A minibinder for a RusA-like resolvase

A leucine projects from a helix of the target, a RusA-like resolvase from Actinoplanes, with small alanines and long, charged arginines around it. The starting design, a 64-residue minibinder, meets this surface with two helices and an N-terminal loop. None of the binders described here has been made or assayed, and all structures and outcomes are computed predictions.

Target sequence: MTAATGTRTWVLRFPAPAEWLSANKRYKRRPDVAIRAWRQATALHARSAQLPRDLQQISVYATLHFTNDRRRDAHNYMAVVKCCVDGLVDYGLIPDDRREHLLWTAITEGDKVPAGPLKALGEIELRIVAEAS

Starting binder sequence: SNNGGPLTEAEFKEALEIIHILVSLQQEIDLRMPYKGDPKTREEIEELRKQYDEADQRYDETLN

Folding the sequences together gives this model.
């Protein structure tokens, strides 16, 4: 195996489709529609980008791009990453999100992005790394 | 499964717009839920739920 063929990387980057899901936010009821929006948008973007299917192992590195300078702990937004991974599973990138298929997830905060016409909530970048089996 | 070939640009745009509509409709429902004791407010919630269900069905049909 040449070094270039052992590891593959894809990048999805798209506007937040709904509010950011934060561990610090109190919800009067479960934010099912936001959860679903993150999941559905990820699946759509995976399909639009024609990501492969039936990979055996991946890692997902999420970068959150907010629209303001408010200080945030990116780890409070892991629910967003979970929703996005569920979307990748829906697409068929991996069979499920159990440990044998989802090796690692990570989250960090990236540079700010300007607010868009839809009163942008920011953007997410998902860097997906396929592991050689 | 419904994971056929690539989406057309029109299908992709339609599906993303429907996601936005679903989120917006739920926000309108959530704003009204604390006041659901009022019969007029309950009627508004029911209409919004109907629109939500219709949009949800459109989403499934778009991705068929």
């Amino acid at each position: 195996m040449t070094a270039a063929t052992g590891t593959r990387t894809w990048v999805l980057r798209f506007p937040a489709p709904a509010e950011w899901l934060s561990a610090n936010k109190r919800y009067k009821r479960r934010p099912d529609v936001a959860i679903r929006a993150w999941r559905q948008a990820t699946a759509l973007h995976a399909r639009s980008a024609q990501l492969p299917r039936d990979l055996q192992q991946i890692s997902v590195y999420a970068t959150l791009h907010f629209t303001n300078d408010r200080r945030r702990d990116a780890h409070n937004y892991m629910a967003v990453v979970k929703c996005c991974v569920d979307g990748l599973v829906d697409y068929g990138l991996i069979p499920d999100d159990r440990r044998e298929h989802l090796l690692w997830t990570a989250i960090t905060e990236g540079d700010k992005v300007p607010a868009g016409p839809l009163k942008a909530l920011g953007e997410i970048e998902l860097r997906i790394v396929a592991e050689a089996s | 499964s419904n994971n056929g070939g690539p989406l057309t640009e029109a299908e992709f745009k339609e599906a993303l717009e429907i996601i936005h509509i679903l989120v917006s409709l739920q926000q309108e429902i959530d704003l009204r839920m604390p006041y659901k004791g009022d019969p007029k407010t309950r009627e508004e919630i029911e209409e919004l739920r109907k629109q939500y269900d219709e949009a949800d069905q459109r989403y499934d049909e778009t991705l068929n």

The leucine is target Leu44, and binder Phe12, Ala15, Leu16, Tyr59 and Leu63 gather around it. Each round alters the running best, initially the starting design, and its substitutions are carried forward only if the variant ranks better.

1. Ala15Leu and Leu16Arg change neighbours on the binder's first helix, where both original residues touch target Leu44 and Leu16 also meets His45. The variant ranks worse. Leu15 stays against Leu44, but Arg16 only grazes it, and binder Leu63 loses its contact there. Extra bulk at 15 or a charge beside the nonpolar patch may be responsible.

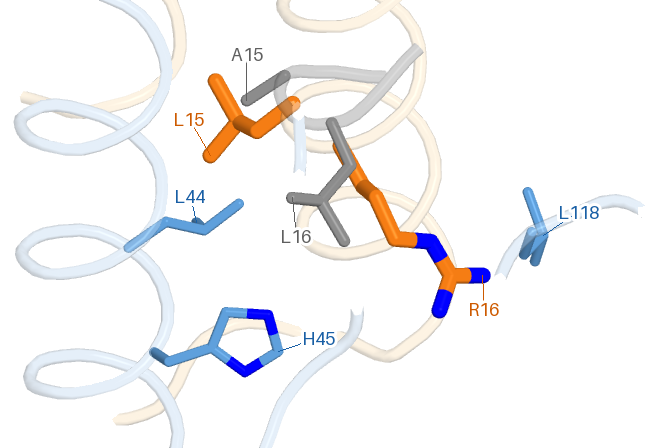
Ala15Leu and Leu16Arg, with old side chains in gray, new ones in orange, and target Leu44, His45 and Leu118 in blue. Throughout, dashed lines are the polar contacts of just the one model drawn; the text follows the consensus of the predictions, so the two can differ.

2. Ile19Val shortens a first-helix side chain that lies across target Ala37, Gln40 and Ala41. The ranking is essentially unchanged. Valine keeps Ala37 and Gln40 while binder Leu16 takes up Ala41, which may compensate for the missing carbon.

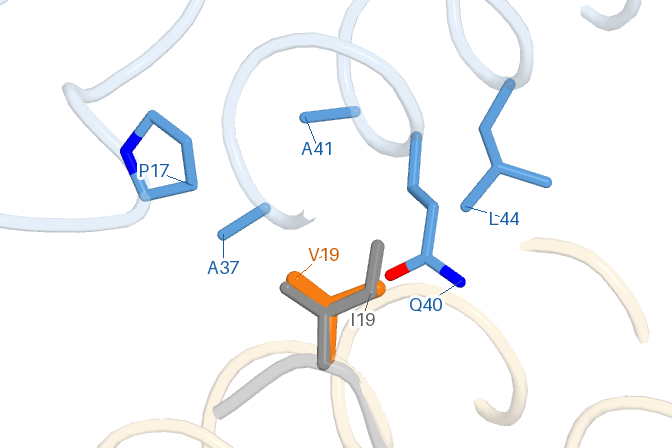
Ile19Val beside target Ala37, Gln40 and Ala41.

3. Phe12Trp enlarges the first-helix ring that rests on target Leu44, His45 and Ser48. This design ranks far worse. Tryptophan touches the same residues, so the contacts do not explain the drop, though the larger indole may fit awkwardly.

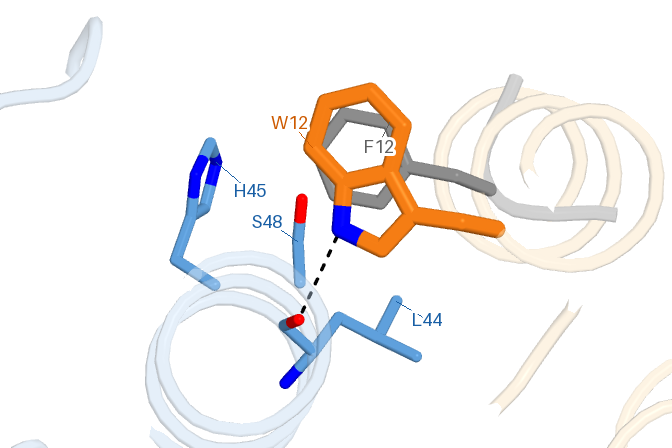
Phe12Trp with target Leu44, His45 and Ser48.

4. Leu16Val puts a shorter, beta-branched residue where leucine meets target Leu44 and His45. It ranks about level with the running best. Valine scarcely reaches Leu44, and binder Leu63 again parts from it. These contacts seem dispensable, suggesting that their loss alone does not account for round 1.

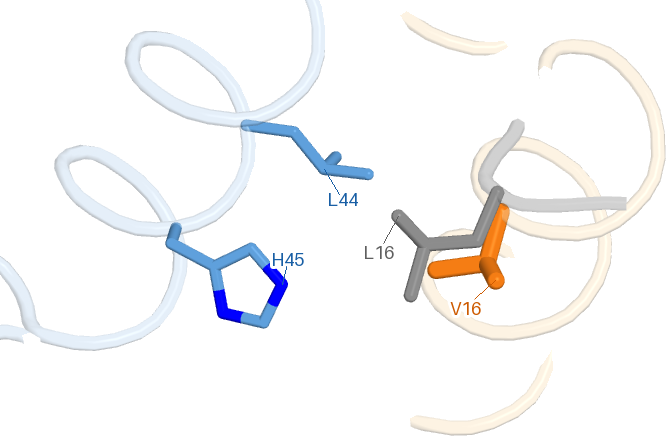
Leu16Val with target Leu44 and His45.

5. Pro6Leu replaces a loop residue lying against target Gln50, and Ile19Trp replaces the isoleucine over Ala37, Gln40 and Ala41. Together they rank far worse. The binder can no longer be placed reliably, so its new contacts are unknown. Tryptophan plausibly overfills the space between the helices, although losing the rigid proline could also matter.

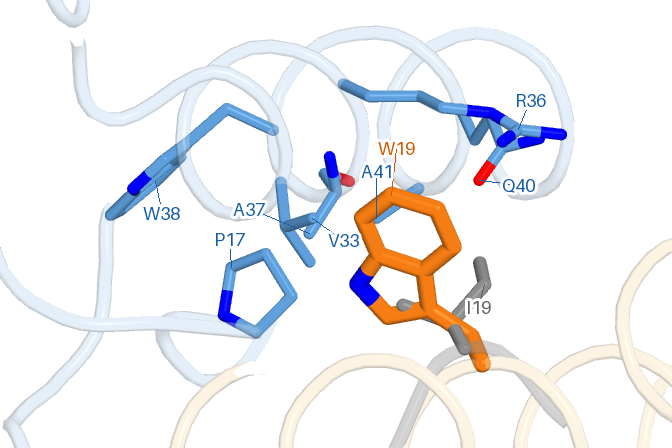
Ile19Trp near target Ala37, Gln40 and Ala41, with the variant laid onto the earlier design's pose.

6. Val23Phe brings a ring to a first-helix position touching target Ala18 and Val33. The result ranks far worse. Phenylalanine additionally reaches Ala37, but the salt bridge from binder Asp30 to target Arg29 disappears, as does the contact of binder Leu63 with Leu44. Losses so far apart suggest that the ring disturbs how the whole binder sits.

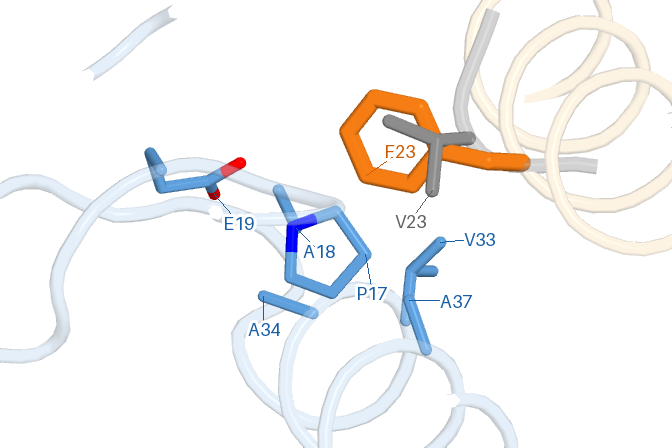
Val23Phe among target Ala18, Val33 and Ala37.

7. Val23Leu adds a single carbon to the same valine between target Ala18 and Val33. It ranks worse. Leucine retains these partners, but the distant losses of round 6 recur, and binder Leu16 leaves target His45. The penalty grows with side-chain size, which points to limited room here.

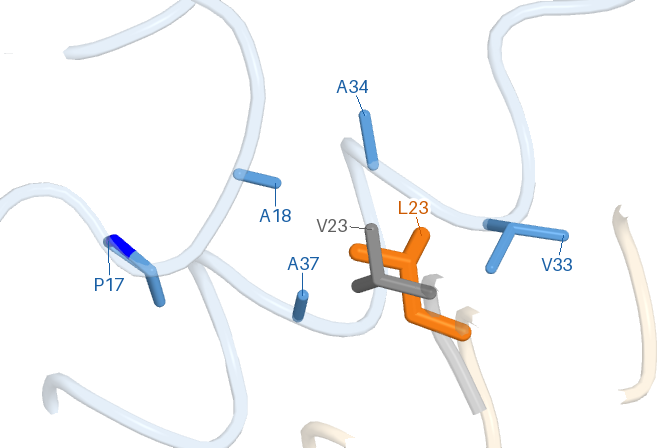
Val23Leu among target Ala18, Val33 and Ala37.

8. Gly4Trp adds a large side chain to the binder's N-terminal loop, where glycine only brushes target Arg47 and Arg53. The ranking hardly moves. Tryptophan lies against target Ala43, Arg47, Arg53 and Tyr91, with a backbone hydrogen bond to Arg53. The added contacts bring no clear predicted benefit, perhaps because ordering a flexible loop has its own cost.

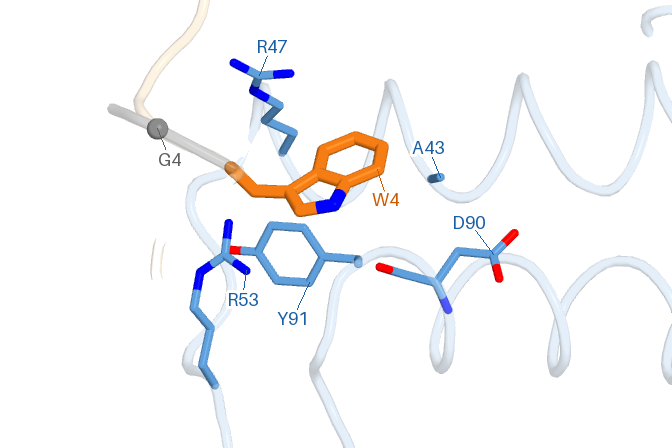
Gly4Trp with target Ala43, Arg47, Arg53 and Tyr91.

9. Leu16Phe and Gln26Met alter first-helix residues, the former touching target Leu44 and His45 and the latter Val33. The pair ranks worse. Phe16 keeps Leu44 but not His45, while Met26 still meets Val33. A poorly fitting ring or the removal of a polar amide could be the cause, and the round does not separate them.

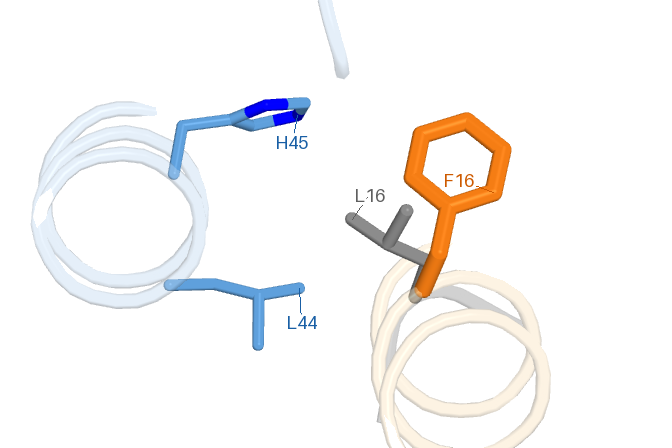
Leu16Phe beside target Leu44 and His45.

10. Pro6Asp exchanges the loop proline on target Gln50 for an acid. The variant ranks about the same. Aspartate gives up Gln50 and merely skims target Arg47, without a salt bridge. The proline thus appears to contribute little, making Ile19Trp the likelier cause in round 5.

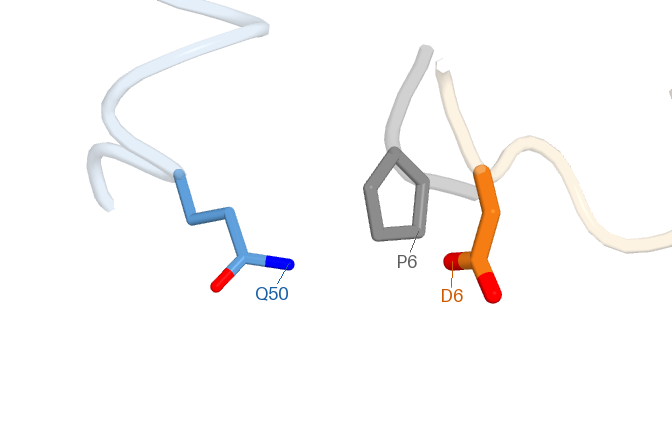
Pro6Asp beside target Gln50.

11. Phe12Leu removes the ring on target Leu44, His45 and Ser48, while Leu63Ile reshapes a second-helix residue touching Leu44. This combination ranks better and becomes the running best. Leu12 contacts Leu44 and Ser48, Ile63 trades Leu44 for a backbone hydrogen bond to target Arg47, and binder Leu16 gains target Ala41. A smaller residue at 12 may let the helices settle more comfortably, consistent with round 3, but neither substitution can be credited alone.

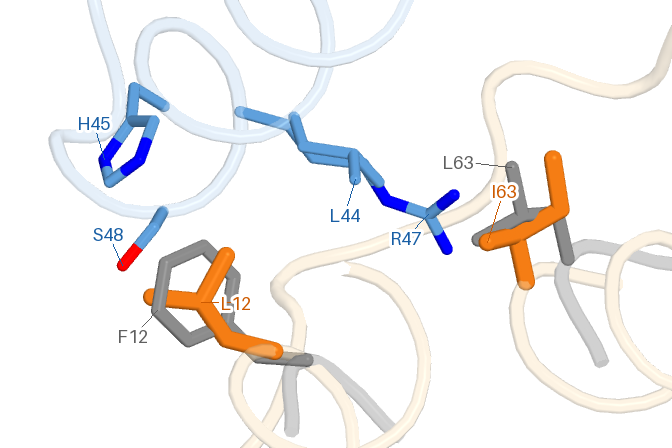
Phe12Leu and Leu63Ile with target Leu44, His45, Arg47 and Ser48.

12. Tyr52Asp replaces a second-helix tyrosine that leans on target Val33 and hydrogen-bonds to Arg36. The design ranks far worse. Aspartate finds no lasting partner, and the binder shifts on the target. It is probably too short to pair with the arginine, and it offers no nonpolar face to Val33.

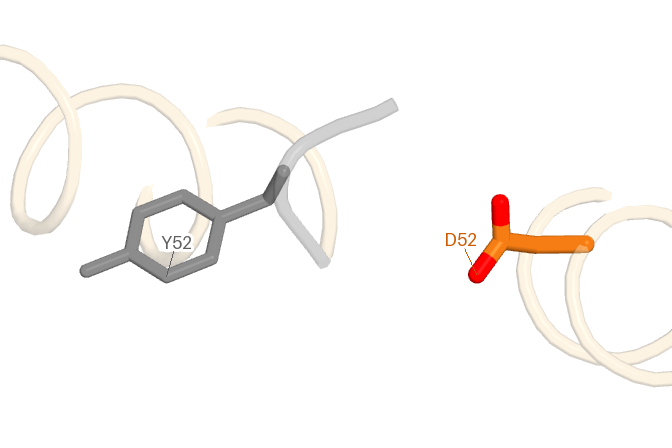
Tyr52Asp, with the old binder laid onto the new pose and no target residue near enough to draw.

13. Tyr52Phe removes only the hydroxyl from that tyrosine beside target Val33 and Arg36. It ranks better and is carried forward. The ring stays on Val33, although the hydrogen bond is gone and binder Val23 loses touch with Val33. Taken with round 12, this suggests that the ring is the useful part. The contacts do not explain the gain, but the hydroxyl may not have repaid the cost of shedding its water.

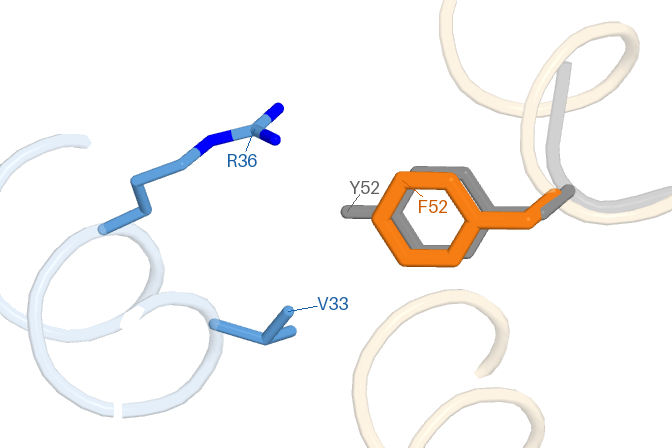
Tyr52Phe with target Val33 and Arg36.

14. Ala15Ile enlarges the alanine against target Leu44, and Asp30Trp replaces the first-helix acid paired with target Arg29. The variant ranks far worse. No dependable bound arrangement emerges. Crowding at 15, loss of the salt bridge or the bulk of tryptophan could each contribute.

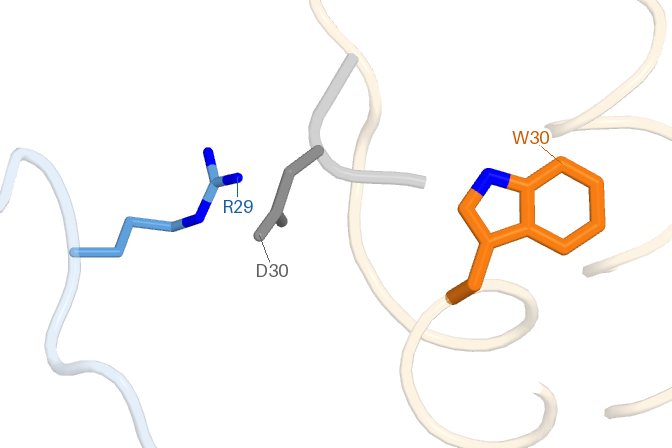
Asp30Trp near target Arg29, with the variant laid onto the earlier design's pose.

15. Lys36Arg changes a residue in the loop between the binder's helices that has no persistent contact with the target. The ranking stays much as it was. Arginine likewise finds no partner, as might be expected when one positive charge replaces another outside the interface.

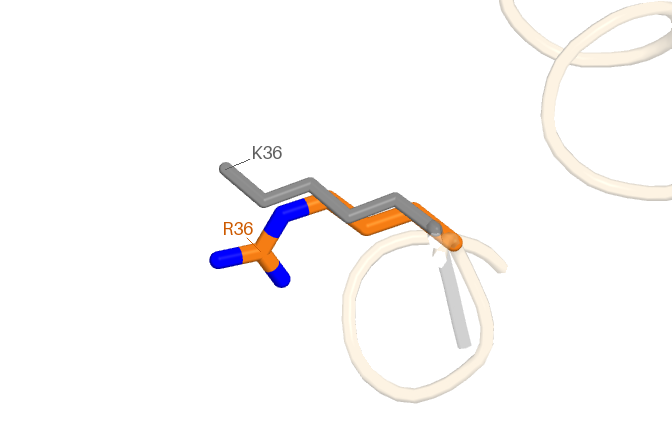
Binder Lys36Arg, with no target residue near enough to draw.

16. Leu22Gln places an amide on the first helix, where leucine makes only glancing contact with target Val33 and Arg36. The substitution ranks better and joins the running best. Gln22 hydrogen-bonds to Arg36, and binder Phe52 now rests against that arginine too. The amide probably gives the guanidinium group a suitable partner and steadies it beside the ring.

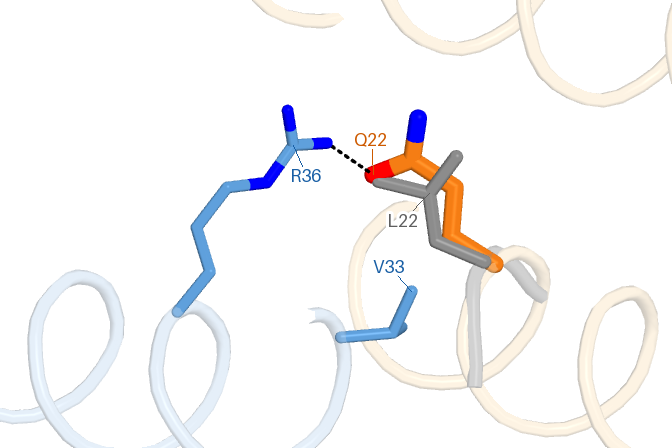
Leu22Gln with target Val33 and Arg36.

17. Tyr59Glu swaps the second-helix ring covering target Gln40 and Leu44 for a carboxylate. It ranks worse. Glutamate only brushes target Arg36, Gln40 and Leu44. Binder Leu16, Ile19 and Phe52 also lose their respective contacts with target Leu44, Ala41 and Arg36, suggesting that the tyrosine supports the surrounding packing.

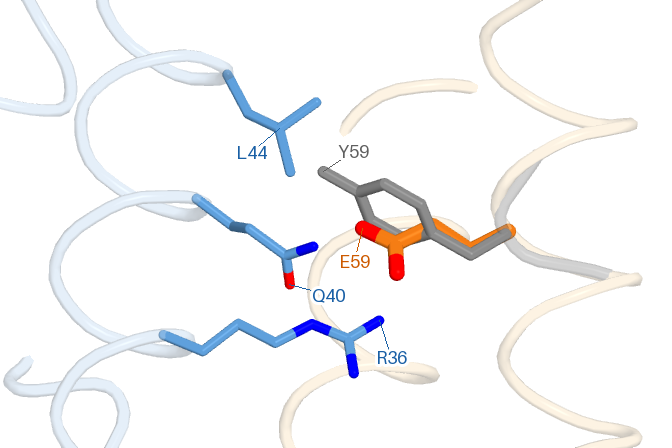
Tyr59Glu with target Arg36, Gln40 and Leu44.

18. Asn3Val makes a loop residue nonpolar where, in the running best, it just grazes target Arg47. The two designs rank about equally. Valine's contact is just as faint, so this side chain seems to matter little.

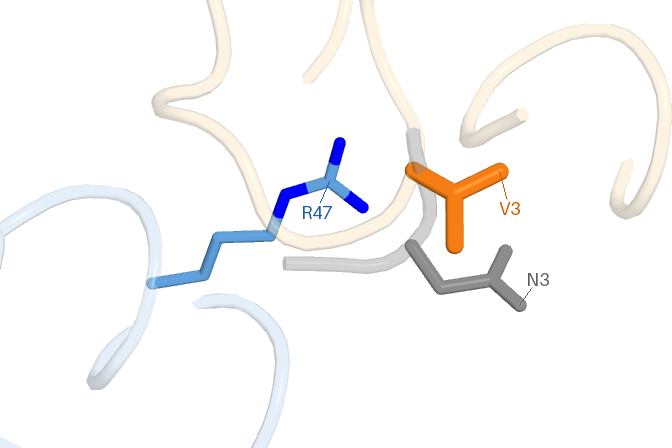
Asn3Val near target Arg47.

19. Leu7Trp enlarges a loop residue lying on target Leu44 and Arg47, while Ile63Arg changes the residue with a backbone hydrogen bond to Arg47. The pair ranks far worse. Trp7 keeps the same partners, but Arg63 brings a positive charge close to Arg47. Binder Asn3 gains a hydrogen bond to Arg47, and binder Gly4 loses its backbone bond to target Arg53. Charge repulsion is a likely cause, though the tryptophan may also disturb the loop.

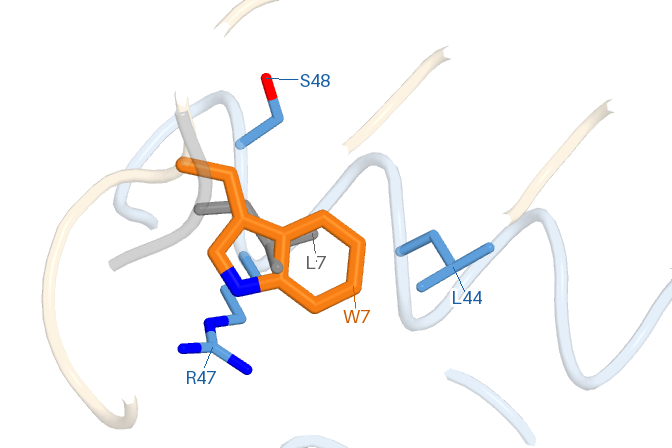
Leu7Trp with target Leu44, Arg47 and Ser48.

The best design overall is that of round 16, carrying Phe12Leu, Leu22Gln, Tyr52Phe and Leu63Ile. It ranks far better than the start, and its interface is predicted with confidence.

Final binder sequence: SNNGGPLTEAELKEALEIIHIQVSLQQEIDLRMPYKGDPKTREEIEELRKQFDEADQRYDETIN

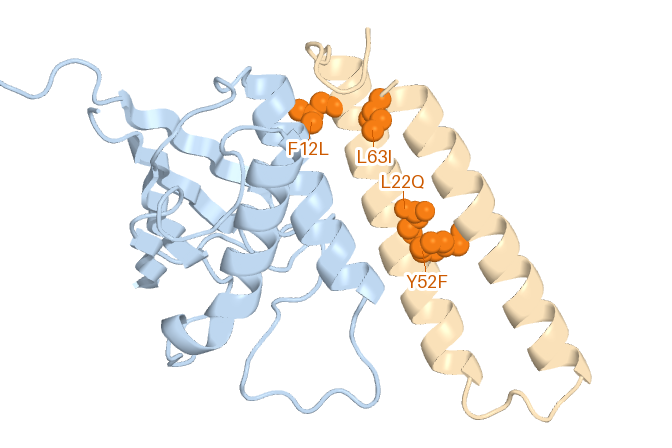
The final complex, with the target in pale blue, the binder in pale orange, and side chains that differ from the start as orange spheres.

The predictions favor moderately sized nonpolar side chains around target Leu44, supplied by binder Leu7, Leu12, Ala15 and Leu16, together with the ring of Tyr59. Binder Ile19 covers target Ala37, Gln40 and Ala41, and the compact Val23 meets target Ala18. Valine is tolerated at binder position 16 or 19. Around target Val33 and Arg36, the favored binder arrangement is a phenyl ring at 52, a hydrogen-bonding amide at 22 and the retained salt bridge from Asp56. Target Arg47 and Arg53 are engaged through backbone hydrogen bonds, the former by binder Asn2, Gly5 and Ile63 and the latter by Gly4, while the side chains tried at loop positions 3, 4 and 6 make little difference.

The predictions disfavor added bulk at binder positions 12 and 23, and probably at 19, as well as acids in place of the rings at 52 and 59. Larger residues at 15 and a positive charge beside target Arg47 also look best avoided, although that evidence comes only from paired substitutions.